# Antibody Recognition of a Hyphomicrobiales DNA Breaking-Rejoining Protein

A surface that mixes hydrophobic side chains with charges and exposed backbone poses a double problem. A binder must cover the greasy parts while supplying partners for the polar groups it removes from water. An antibody Fv faced such a surface on a DNA breaking-rejoining protein from Hyphomicrobiales.

Target sequence: MKRSMSRAAVCVLLAWLPSAAGAQKTQTVRFPAGPTGTTIEASVTGDSYADYKLAVRSGQVMRVTLDPETVYFNILPPGSEGEAIFIGSMEGGSFSGTLSMDGIYTIRVYQMGAAADEGRTRGFTIDVGVK

Starting Fv: VH: QVQLVQSGPEVKKPGTSMKISCKASGFTFMGVYIQWVRQARGQRLEWIGWINSFSGKTNYAQKFQERVTITRDMSTSTAYMELSSLRSEDTAVYYCAAVSYRGIAFQYWGQGTLVTVSS VL: DIQMTQSPSSLSASVGDRVTITCRASQSISSYLNWYQQKPGRAPKLLIYAASSLQSGVPSRFSGSGSGTDFTLTISSLQPEDFATYYCQQYDSLPWTFGQGTKLEIK

Computed backbone of the complex, before any changes:
């Protein structure tokens, strides 16, 4: 009997270490060849957050769009301990910018307000592209 | 170590403008928001606005919207705040501040700039 | 605008005392509240962020609690260097607003 080879999607899920404030999910973002980005459908609960990490080179343009408007994202440059080149709760749900550093950027998705306080789960769609 | 160093005190006449500089050192300037706050003698702190140092995008409190301009110069890692049509009520110490990890907490503060508006 | 009201406006206490300062928001701000210390002629210093998180380099005698509309800053054992004015500040919605301050004097 001949076995057919199938392609496997590579998705790296890193275990999070819960803290007193909440849980973290981390995912490495990968792009197919071409100008299209990657769309991710996921959720956040309460005061937890989801991190999406992507490797970029200086001079690339990153685009990020997140729906719905009730879920927020920040963009953390390489080596950040909290510094953000974009804070979604201050600027909204769309980012487009030329990145100035080589390395791993983090897109951190989170909730604020009553949804976070009440422990709600909100679904979101995030579109990420780098060219 | 992170530092924010502001320009020196100013004495201004009503109806003129003032412009304060805030030079950052010891961190990546493009990775922060610079906030501007003032405090009149014996009064609470009052938020004026912010600038995203990476993009140059600004947001102003409605009270100041018609009179304030916040800018930055990436080559010198310096933010600027200009307030026009000055009046005696604008006499205050003006601070720049940078946000901290995970929030919009003002972790790093400039030393303050006293602006006195009198005839 | 979200009003931030502190209580008391001033207080006197002795070294070693436990001191409690309160802050009330005019509407829910979740946990989006900061506490600052300001000494005369100096810029404010961040003590607590996110209502209860201690800023790096701040002594553990400082703590914060609360969520929603009612918040508390506690100094568990007052030291001479703690005389200052203390401010709360909300960052739930623009414009960012500060409390009127609580002046702490050491007896």
């Amino acid at each position: 009997m001949k076995r057919s080879m199938s392609r496997a999607a590579v998705c790296v899920l890193l275990a999070w270490l819960p803290s007193a404030a909440g849980a973290q999910k981390t995912q490495t973002v990968r792009f197919p060849a071409g100008p299209t980005g990657t769309t991710i459908e996921a959720s956040v609960t309460g005061d937890s957050y989801a991190d999406y990490k992507l490797a970029v080179r200086s001079g690339q343009v990153m685009r990020v769009t997140l729906d719905p408007e009730t879920v927020y994202f920040n963009i953390l440059p390489p080596g950040s301990e909290g510094e953000a080149i974009f804070i979604g709760s201050m600027e909204g749900g769309s980012f487009s910018g030329t990145l100035s550093m080589d390395g791993i950027y983090t897109i951190r998705v989170y909730q604020m307000g009553a949804a976070a306080d009440e422990g709600r789960t909100r679904g979101f769609t995030i579109d990420v592209g780098v060219k | 170590q992170v530092q924010l160093v502001q320009s020196g005190p100013e004495v201004k006449k009503p109806g003129t403008s003032m412009k304060i500089s805030c030079k950052a050192s010891g961190f990546t300037f493009m990775g922060v928001y610079i906030q501007w706050v003032r405090q009149a003698r014996g009064q609470r702190l009052e938020w004026i606005g912010w600038i995203n140092s990476f993009s140059g995008k600004t947001n102003y409190a409605q009270k100041f919207q018609e009179r304030v301009t916040i800018t930055r110069d990436m080559s010198t890692s310096t933010a600027y705040m200009e307030l026009s049509s000055l009046r005696s009520e604008d006499t205050a110490v003006y601070y720049c501040a940078a946000v901290s990890y995970r929030g919009i907490a003002f972790q790093y503060w400039g030393q303050g700039t006293l602006v006195t508006v009198s005839s | 605008d979200i009003q931030m009201t502190q209580s008391p406006s001033s207080l006197s206490a002795s070294v070693g005392d436990r001191v409690t300062i309160t802050c009330r928001a005019s509407q829910s701000i979740s946990s989006y509240l900061n506490w600052y210390q300001q000494k005369p002629g100096r810029a404010p210093k961040l003590l607590i962020y996110a209502a209860s998180s201690l800023q790096s380099g701040v002594p553990s005698r400082f703590s914060g609690s609360g969520s929603g509309t009612d918040f508390t800053l506690t100094i568990s054992s007052l030291q001479p260097e703690d005389f200052a004015t203390y401010y709360c500040q909300q960052y739930d919605s623009l414009p960012w607003t500060f409390g009127q301050g609580t002046k702490l004097e050491i007896k």

All structures and binding outcomes here were predicted from modeled complexes, not measured. Residues are numbered sequentially along each chain, without an antibody numbering scheme. Each mutant was compared with its parent, the best design up to that point.

## 1. Heavy-chain N52K

Heavy-chain N52, in CDR-H2, hydrogen-bonded to target E91 and the backbone of target I85. Following N52K, the complex showed severely impaired predicted binding, and the parent was retained.

The mutant could not be placed reliably on the target. Although lysine can pair with glutamate, it was probably too long to reproduce the bonds of the compact amide.

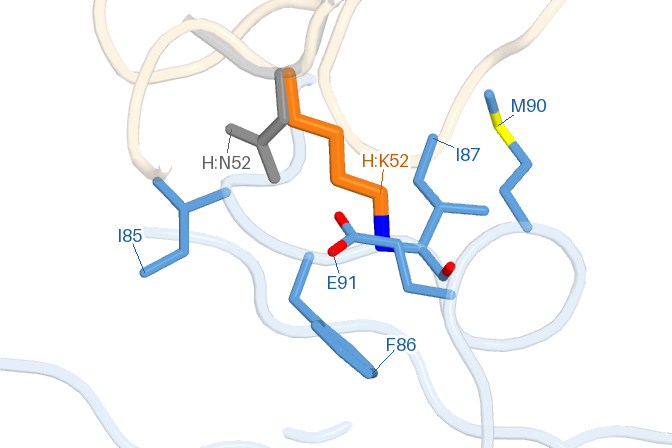
Heavy-chain N52K laid onto the parent's pose, with the old side chain in gray, the new one in orange, and target residues including I85 and E91 in blue. In every panel, a dashed line is a polar contact in that particular model; only those that persist from model to model count as bonds in the text.

## 2. Light-chain S30D/Y32W

In CDR-L1, light-chain S30 hydrogen-bonded to target D117 and the G113 backbone, while light-chain Y32 bonded to the target Q111 backbone and lay against M112. The predicted effect of S30D/Y32W was unfavorable for binding, and neither swap was kept.

In a shifted pose, W32 contacted target Y72, M112 and G113, but D30 only grazed target A114, and the old hydrogen bonds were gone. Repulsion between D30 and target D117 may have contributed, though the swaps were not tested separately.

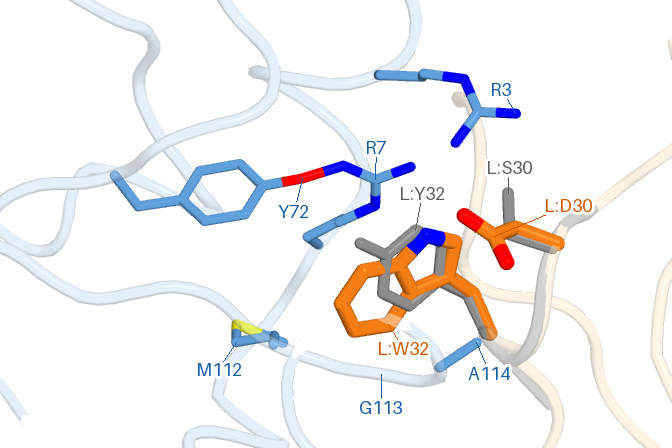
Light-chain S30D/Y32W near target Y72, M112, G113 and A114, with the parent laid onto the new pose.

## 3. Heavy-chain Y33N/light-chain S30R

Heavy-chain Y33, in CDR-H1, rested against target I87, M90 and E91, hydrogen-bonding to E91 and the I87 backbone. It became asparagine, while light-chain S30, the partner of target G113 and D117, became arginine. In this mutant, modeled recognition of the target was far poorer, and the parent stood.

No dependable pose emerged. Either the lost ring or the bulky arginine could have been responsible.

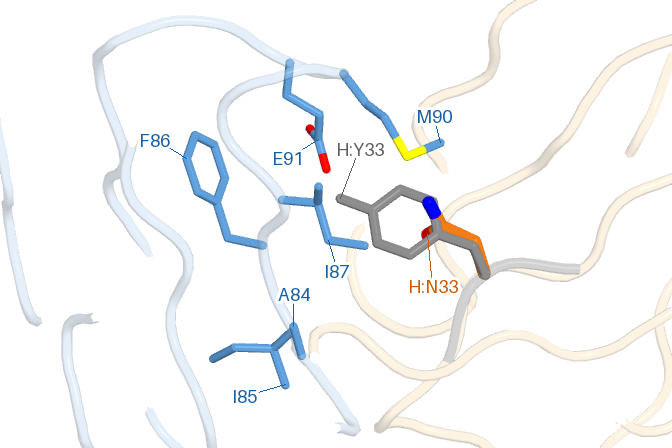
Heavy-chain Y33N laid onto the parent's pose beside target I87, M90 and E91.

## 4. Heavy-chain F54T

Heavy-chain F54, in CDR-H2, covered the target strand residues I85 and F95. Following F54T, predicted binding was greatly impaired, and the swap was dropped.

The mutant's position was uncertain. A small, partly polar threonine presumably could not cover this hydrophobic patch as the phenyl ring had.

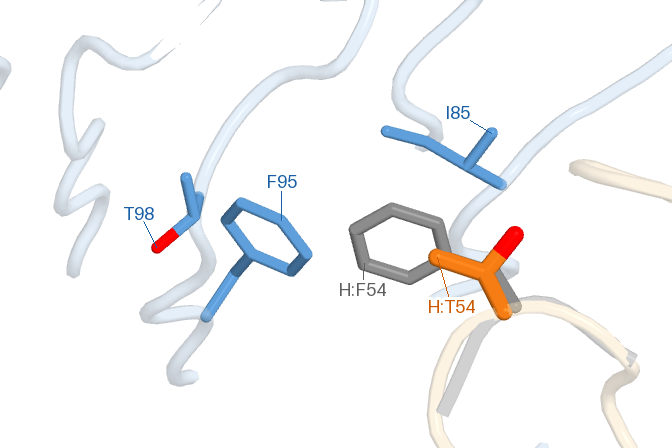
Heavy-chain F54T laid onto the parent's pose near target I85, F95 and T98.

## 5. Heavy-chain G31D

Heavy-chain G31, in CDR-H1, formed a backbone-to-backbone hydrogen bond with target A84. The computed effect of G31D was roughly neutral for binding, so glycine stayed.

D31 lay against target I85, and the backbone bond was no longer seen. The new contact may have offset the lost one, or neither may have mattered much.

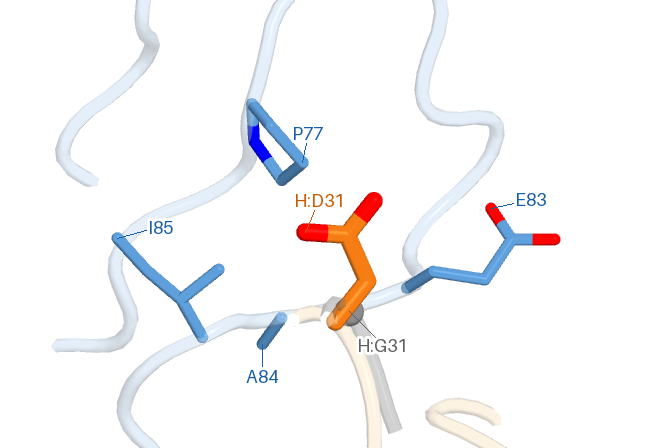
Heavy-chain G31D with target P77, E83, A84 and I85.

## 6. Heavy-chain N52L

Leucine replaced the heavy-chain N52 amide that linked target E91 and the I85 backbone. In the N52L mutant, predicted recognition was much poorer, and asparagine was retained.

No trustworthy arrangement was found. Leucine is near asparagine in size, but its side chain cannot hydrogen-bond. Together with N52K, this suggested a need for both short reach and polarity.

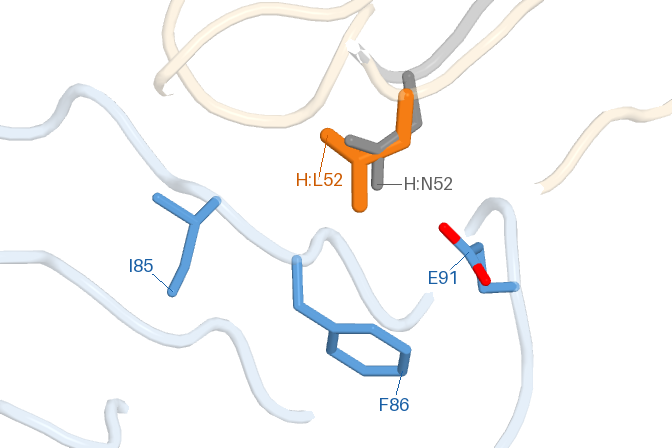
Heavy-chain N52L with target I85, F86 and E91.

## 7. Heavy-chain Y33N

Here heavy-chain Y33 alone was replaced, removing the ring that met target I87, M90 and E91. Following Y33N, the modeled complex showed sharply impaired binding, and the parent was unchanged.

Again the pose was unresolved. This swap was thus sufficient for a loss like that of mutant 3, leaving the effect of light-chain S30R unknown. Asparagine probably lacked both the reach and the surface of tyrosine.

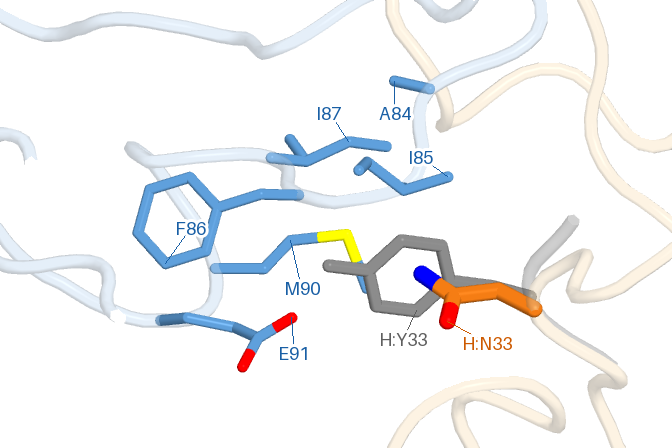
Heavy-chain Y33N laid onto the parent's pose near target F86, I87, M90 and E91.

## 8. Heavy-chain F54I

Isoleucine took the place of the heavy-chain F54 ring over target I85 and F95. The predicted effect was strongly unfavorable for binding, and phenylalanine stayed.

The model offered no reliable contacts to inspect. Hydrophobicity alone was apparently insufficient, since isoleucine, like threonine, branches near the backbone and lacks a broad, flat face.

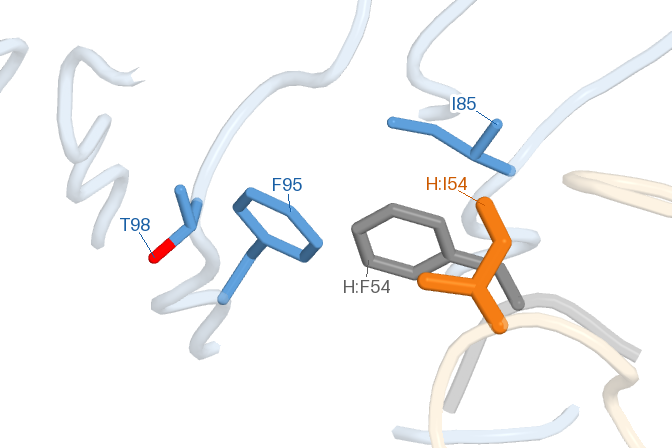
Heavy-chain F54I laid onto the parent's pose beside target I85, F95 and T98.

## 9. Light-chain S31K

Light-chain S31, in CDR-L1, made only glancing contact with target D117. In the S31K mutant, predicted recognition was better, and this design became the parent.

K31 formed a salt bridge with D47 in a target loop. The pose shifted, and heavy-chain Y101 gained contact with target W16. The long, positive lysine probably helped by reaching a carboxylate beyond the range of serine, while giving up little.

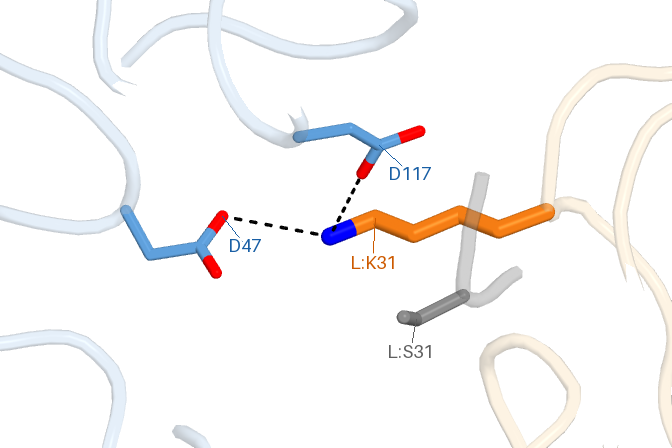
Light-chain S31K with target D47 and D117.

## 10. Heavy-chain Y33V

Valine replaced heavy-chain Y33, which combined packing and hydrogen bonding around target I87, M90 and E91. Following Y33V, computed binding was severely impaired, and the swap was discarded.

No convincing pose remained. Valine offered nonpolar surface but was probably too short to fill the space, and it had no hydroxyl.

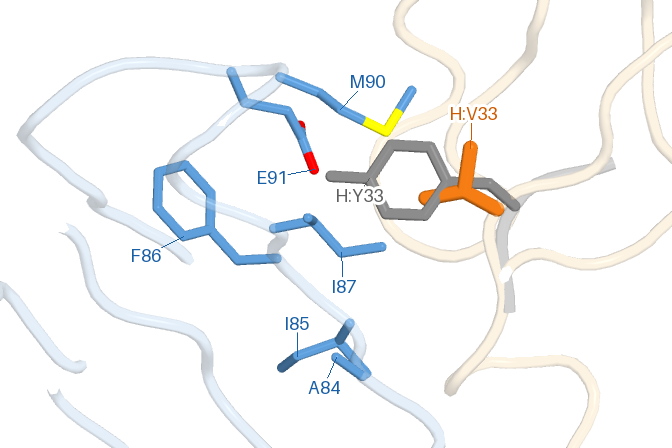
Heavy-chain Y33V with target I87, M90 and E91.

## 11. Heavy-chain Y108F

Heavy-chain Y108, in CDR-H3, had no persistent contact with the target. The predicted effect of Y108F was about neutral for binding, and the parent was kept.

F108 likewise made no lasting contact, consistent with a dispensable hydroxyl. The pose moved and heavy-chain Y101 lost touch with target W16, suggesting that this contact had contributed little to the gain in mutant 9.

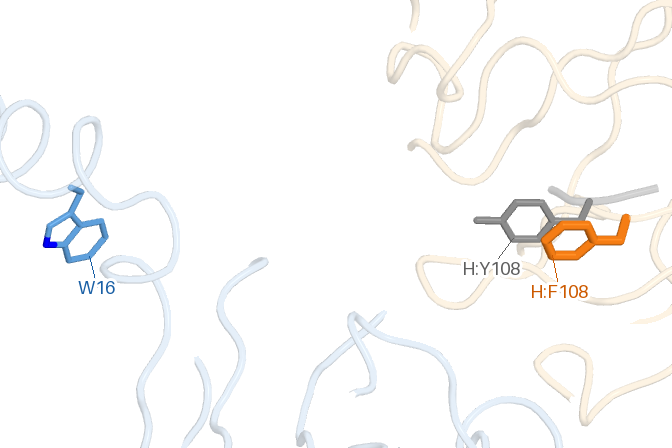
Heavy-chain Y108F with target W16.

## 12. Heavy-chain Y33I/F54L

Aliphatic side chains replaced both heavy-chain Y33, against target I87, M90 and E91, and heavy-chain F54, against target I85 and F95. In the Y33I/F54L mutant, modeled recognition was far poorer, and both rings were retained.

The complex had no well-defined geometry. The loss agreed with earlier results at both positions but could not be assigned to either swap.

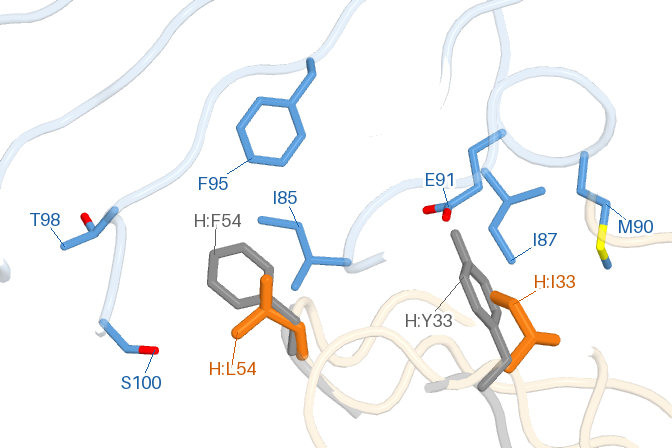
Heavy-chain Y33I/F54L with target I85, I87, M90, E91 and F95.

## 13. Heavy-chain Y101E/light-chain Y91L

Heavy-chain Y101, in CDR-H3, leaned on target W16, G82 and E83, whereas light-chain Y91, in CDR-L3, had no consistent target contact. Following Y101E/Y91L, the complex showed improved predicted binding, and both swaps were carried forward.

E101 formed a salt bridge with target R108, a hydrogen bond with N74 and a backbone-to-backbone bond with G82, and also touched target L76 and A84. The pose shifted, separating heavy-chain I104 from target M90, while L91 found no regular partner. Polar and charge complementarity at E101 was the likeliest explanation, but an indirect contribution from L91 could not be excluded.

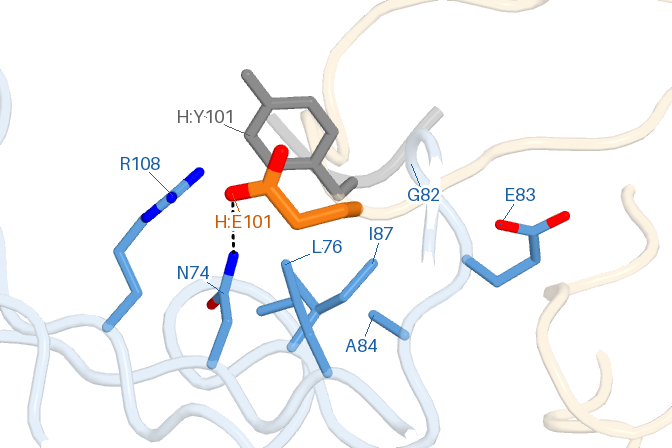
Heavy-chain Y101E with target N74, L76, G82, A84 and R108.

## 14. Heavy-chain V99I

Heavy-chain V99, in CDR-H3, made no sustained contact with the target. The computed effect of V99I was favorable for binding, and the mutant became the parent.

I99 reached M90 in a target helix, and in the adjusted pose heavy-chain Y33 also touched target F86. The extra methylene probably closed a small hydrophobic gap while preserving the branched shape of valine.

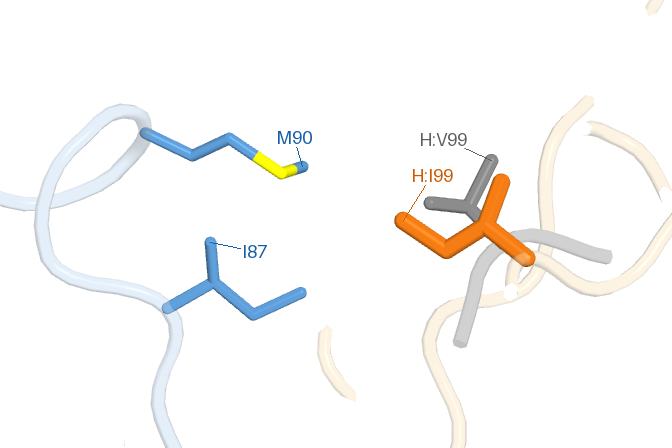
Heavy-chain V99I with target I87 and M90.

## 15. Heavy-chain I99W

Tryptophan replaced heavy-chain I99, which now sat against target M90. In the I99W mutant, predicted recognition was poorer, and isoleucine stayed.

W99 still touched M90, and light-chain S30 gained contact with target G113. However, packing was lost between heavy-chain Y33 and target F86, and between heavy-chain E101 and target G82. The indole seemed too large to fit without disturbing its neighbors.

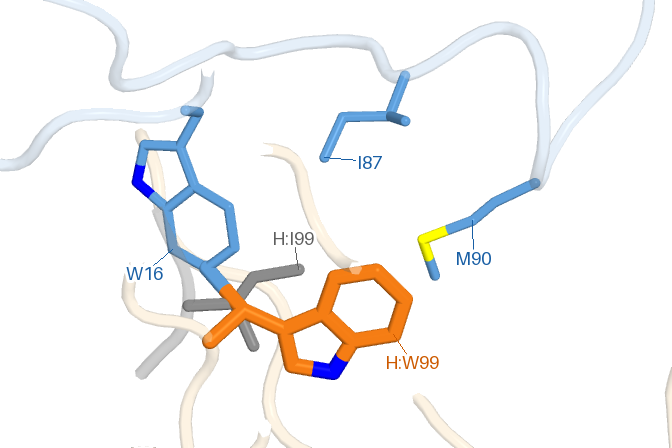
Heavy-chain I99W with target W16, I87 and M90.

## 16. Heavy-chain Y33F

Heavy-chain Y33 contacted target F86, I87, M90 and E91, hydrogen-bonding to E91 and the I87 backbone. Following Y33F, which removed only the hydroxyl, the modeled complex showed impaired binding, and tyrosine was kept.

F33 still lay against target I87, M90 and E91 but lost the hydrogen bonds and the F86 contact. Heavy-chain W50 also parted from target E91. The penalty was milder than with asparagine or valine, suggesting that ring and hydroxyl each contributed.

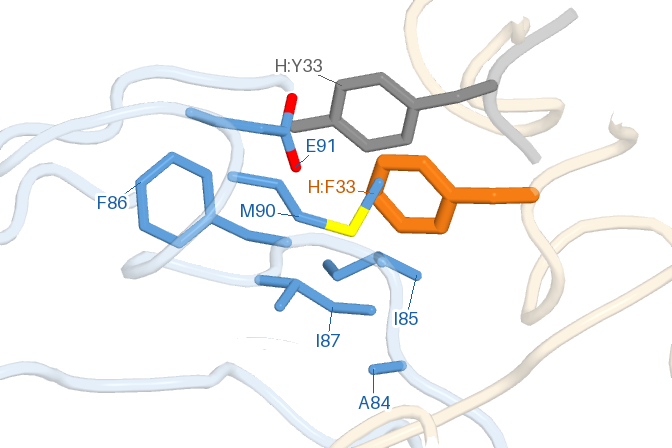
Heavy-chain Y33F with target F86, I87, M90 and E91.

## 17. Heavy-chain Y33L

Leucine replaced heavy-chain Y33 amid target F86, I87, M90 and E91. The predicted effect was highly unfavorable for binding, and the parent stood.

Unlike the phenylalanine mutant, this one yielded no credible pose. Since both lacked the hydroxyl, the difference pointed to the size and flatness of the aromatic ring.

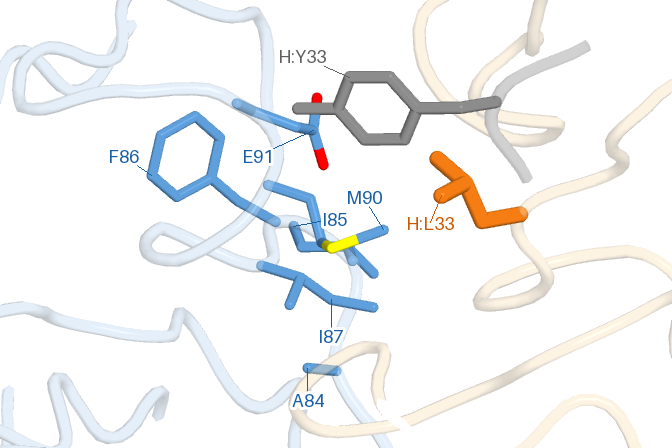
Heavy-chain Y33L with target F86, I87, M90 and E91.

## The resulting design and what the target favored

The best design was mutant 14, which carried heavy-chain V99I/Y101E and light-chain S31K/Y91L. Its predicted binding was far better than that of the starting Fv, and its interface was modeled with confidence.

Final Fv: VH: QVQLVQSGPEVKKPGTSMKISCKASGFTFMGVYIQWVRQARGQRLEWIGWINSFSGKTNYAQKFQERVTITRDMSTSTAYMELSSLRSEDTAVYYCAAISERGIAFQYWGQGTLVTVSS VL: DIQMTQSPSSLSASVGDRVTITCRASQSISKYLNWYQQKPGRAPKLLIYAASSLQSGVPSRFSGSGSGTDFTLTISSLQPEDFATYYCQQLDSLPWTFGQGTKLEIK

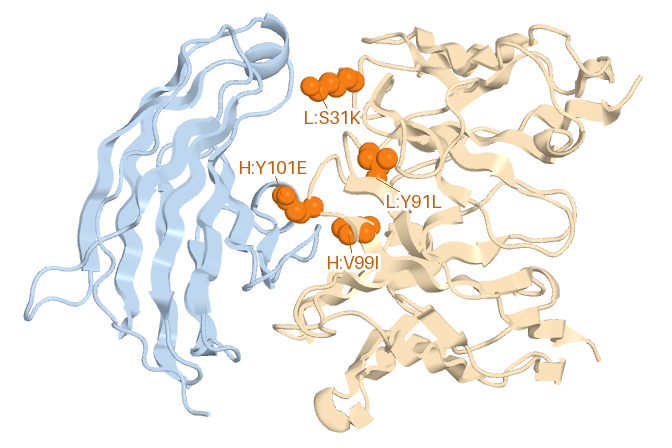
The whole final complex, with the target in pale blue, the binder in pale orange, and side chains that differ from the start as orange spheres.

The predictions favored preserving a heavy-chain core. Position 33 called for tyrosine, with its ring against target I87 and M90 and its hydroxyl available for hydrogen bonds. Position 52 suited a short amide linking target E91 and the I85 backbone, and position 54 an aromatic ring over target I85 and F95. Heavy-chain W50 and light-chain W96 also met target M90 but were never varied.

Around this core, the predictions favored a medium-sized hydrophobic residue at heavy-chain 99 and a lysine at light-chain 31, opposite target D47. They also favored glutamate at heavy-chain 101, facing target R108 and N74, although it was tested only alongside light-chain Y91L.

They argued against trading the core rings for aliphatic or small polar side chains, putting a long or nonpolar residue at heavy-chain 52, overfilling heavy-chain 99, and combining light-chain S30D with Y32W. The preferred binder kept its central rings and hydrogen bonds, filled the space beside target M90 without crowding it, and met the surrounding charges with opposite ones.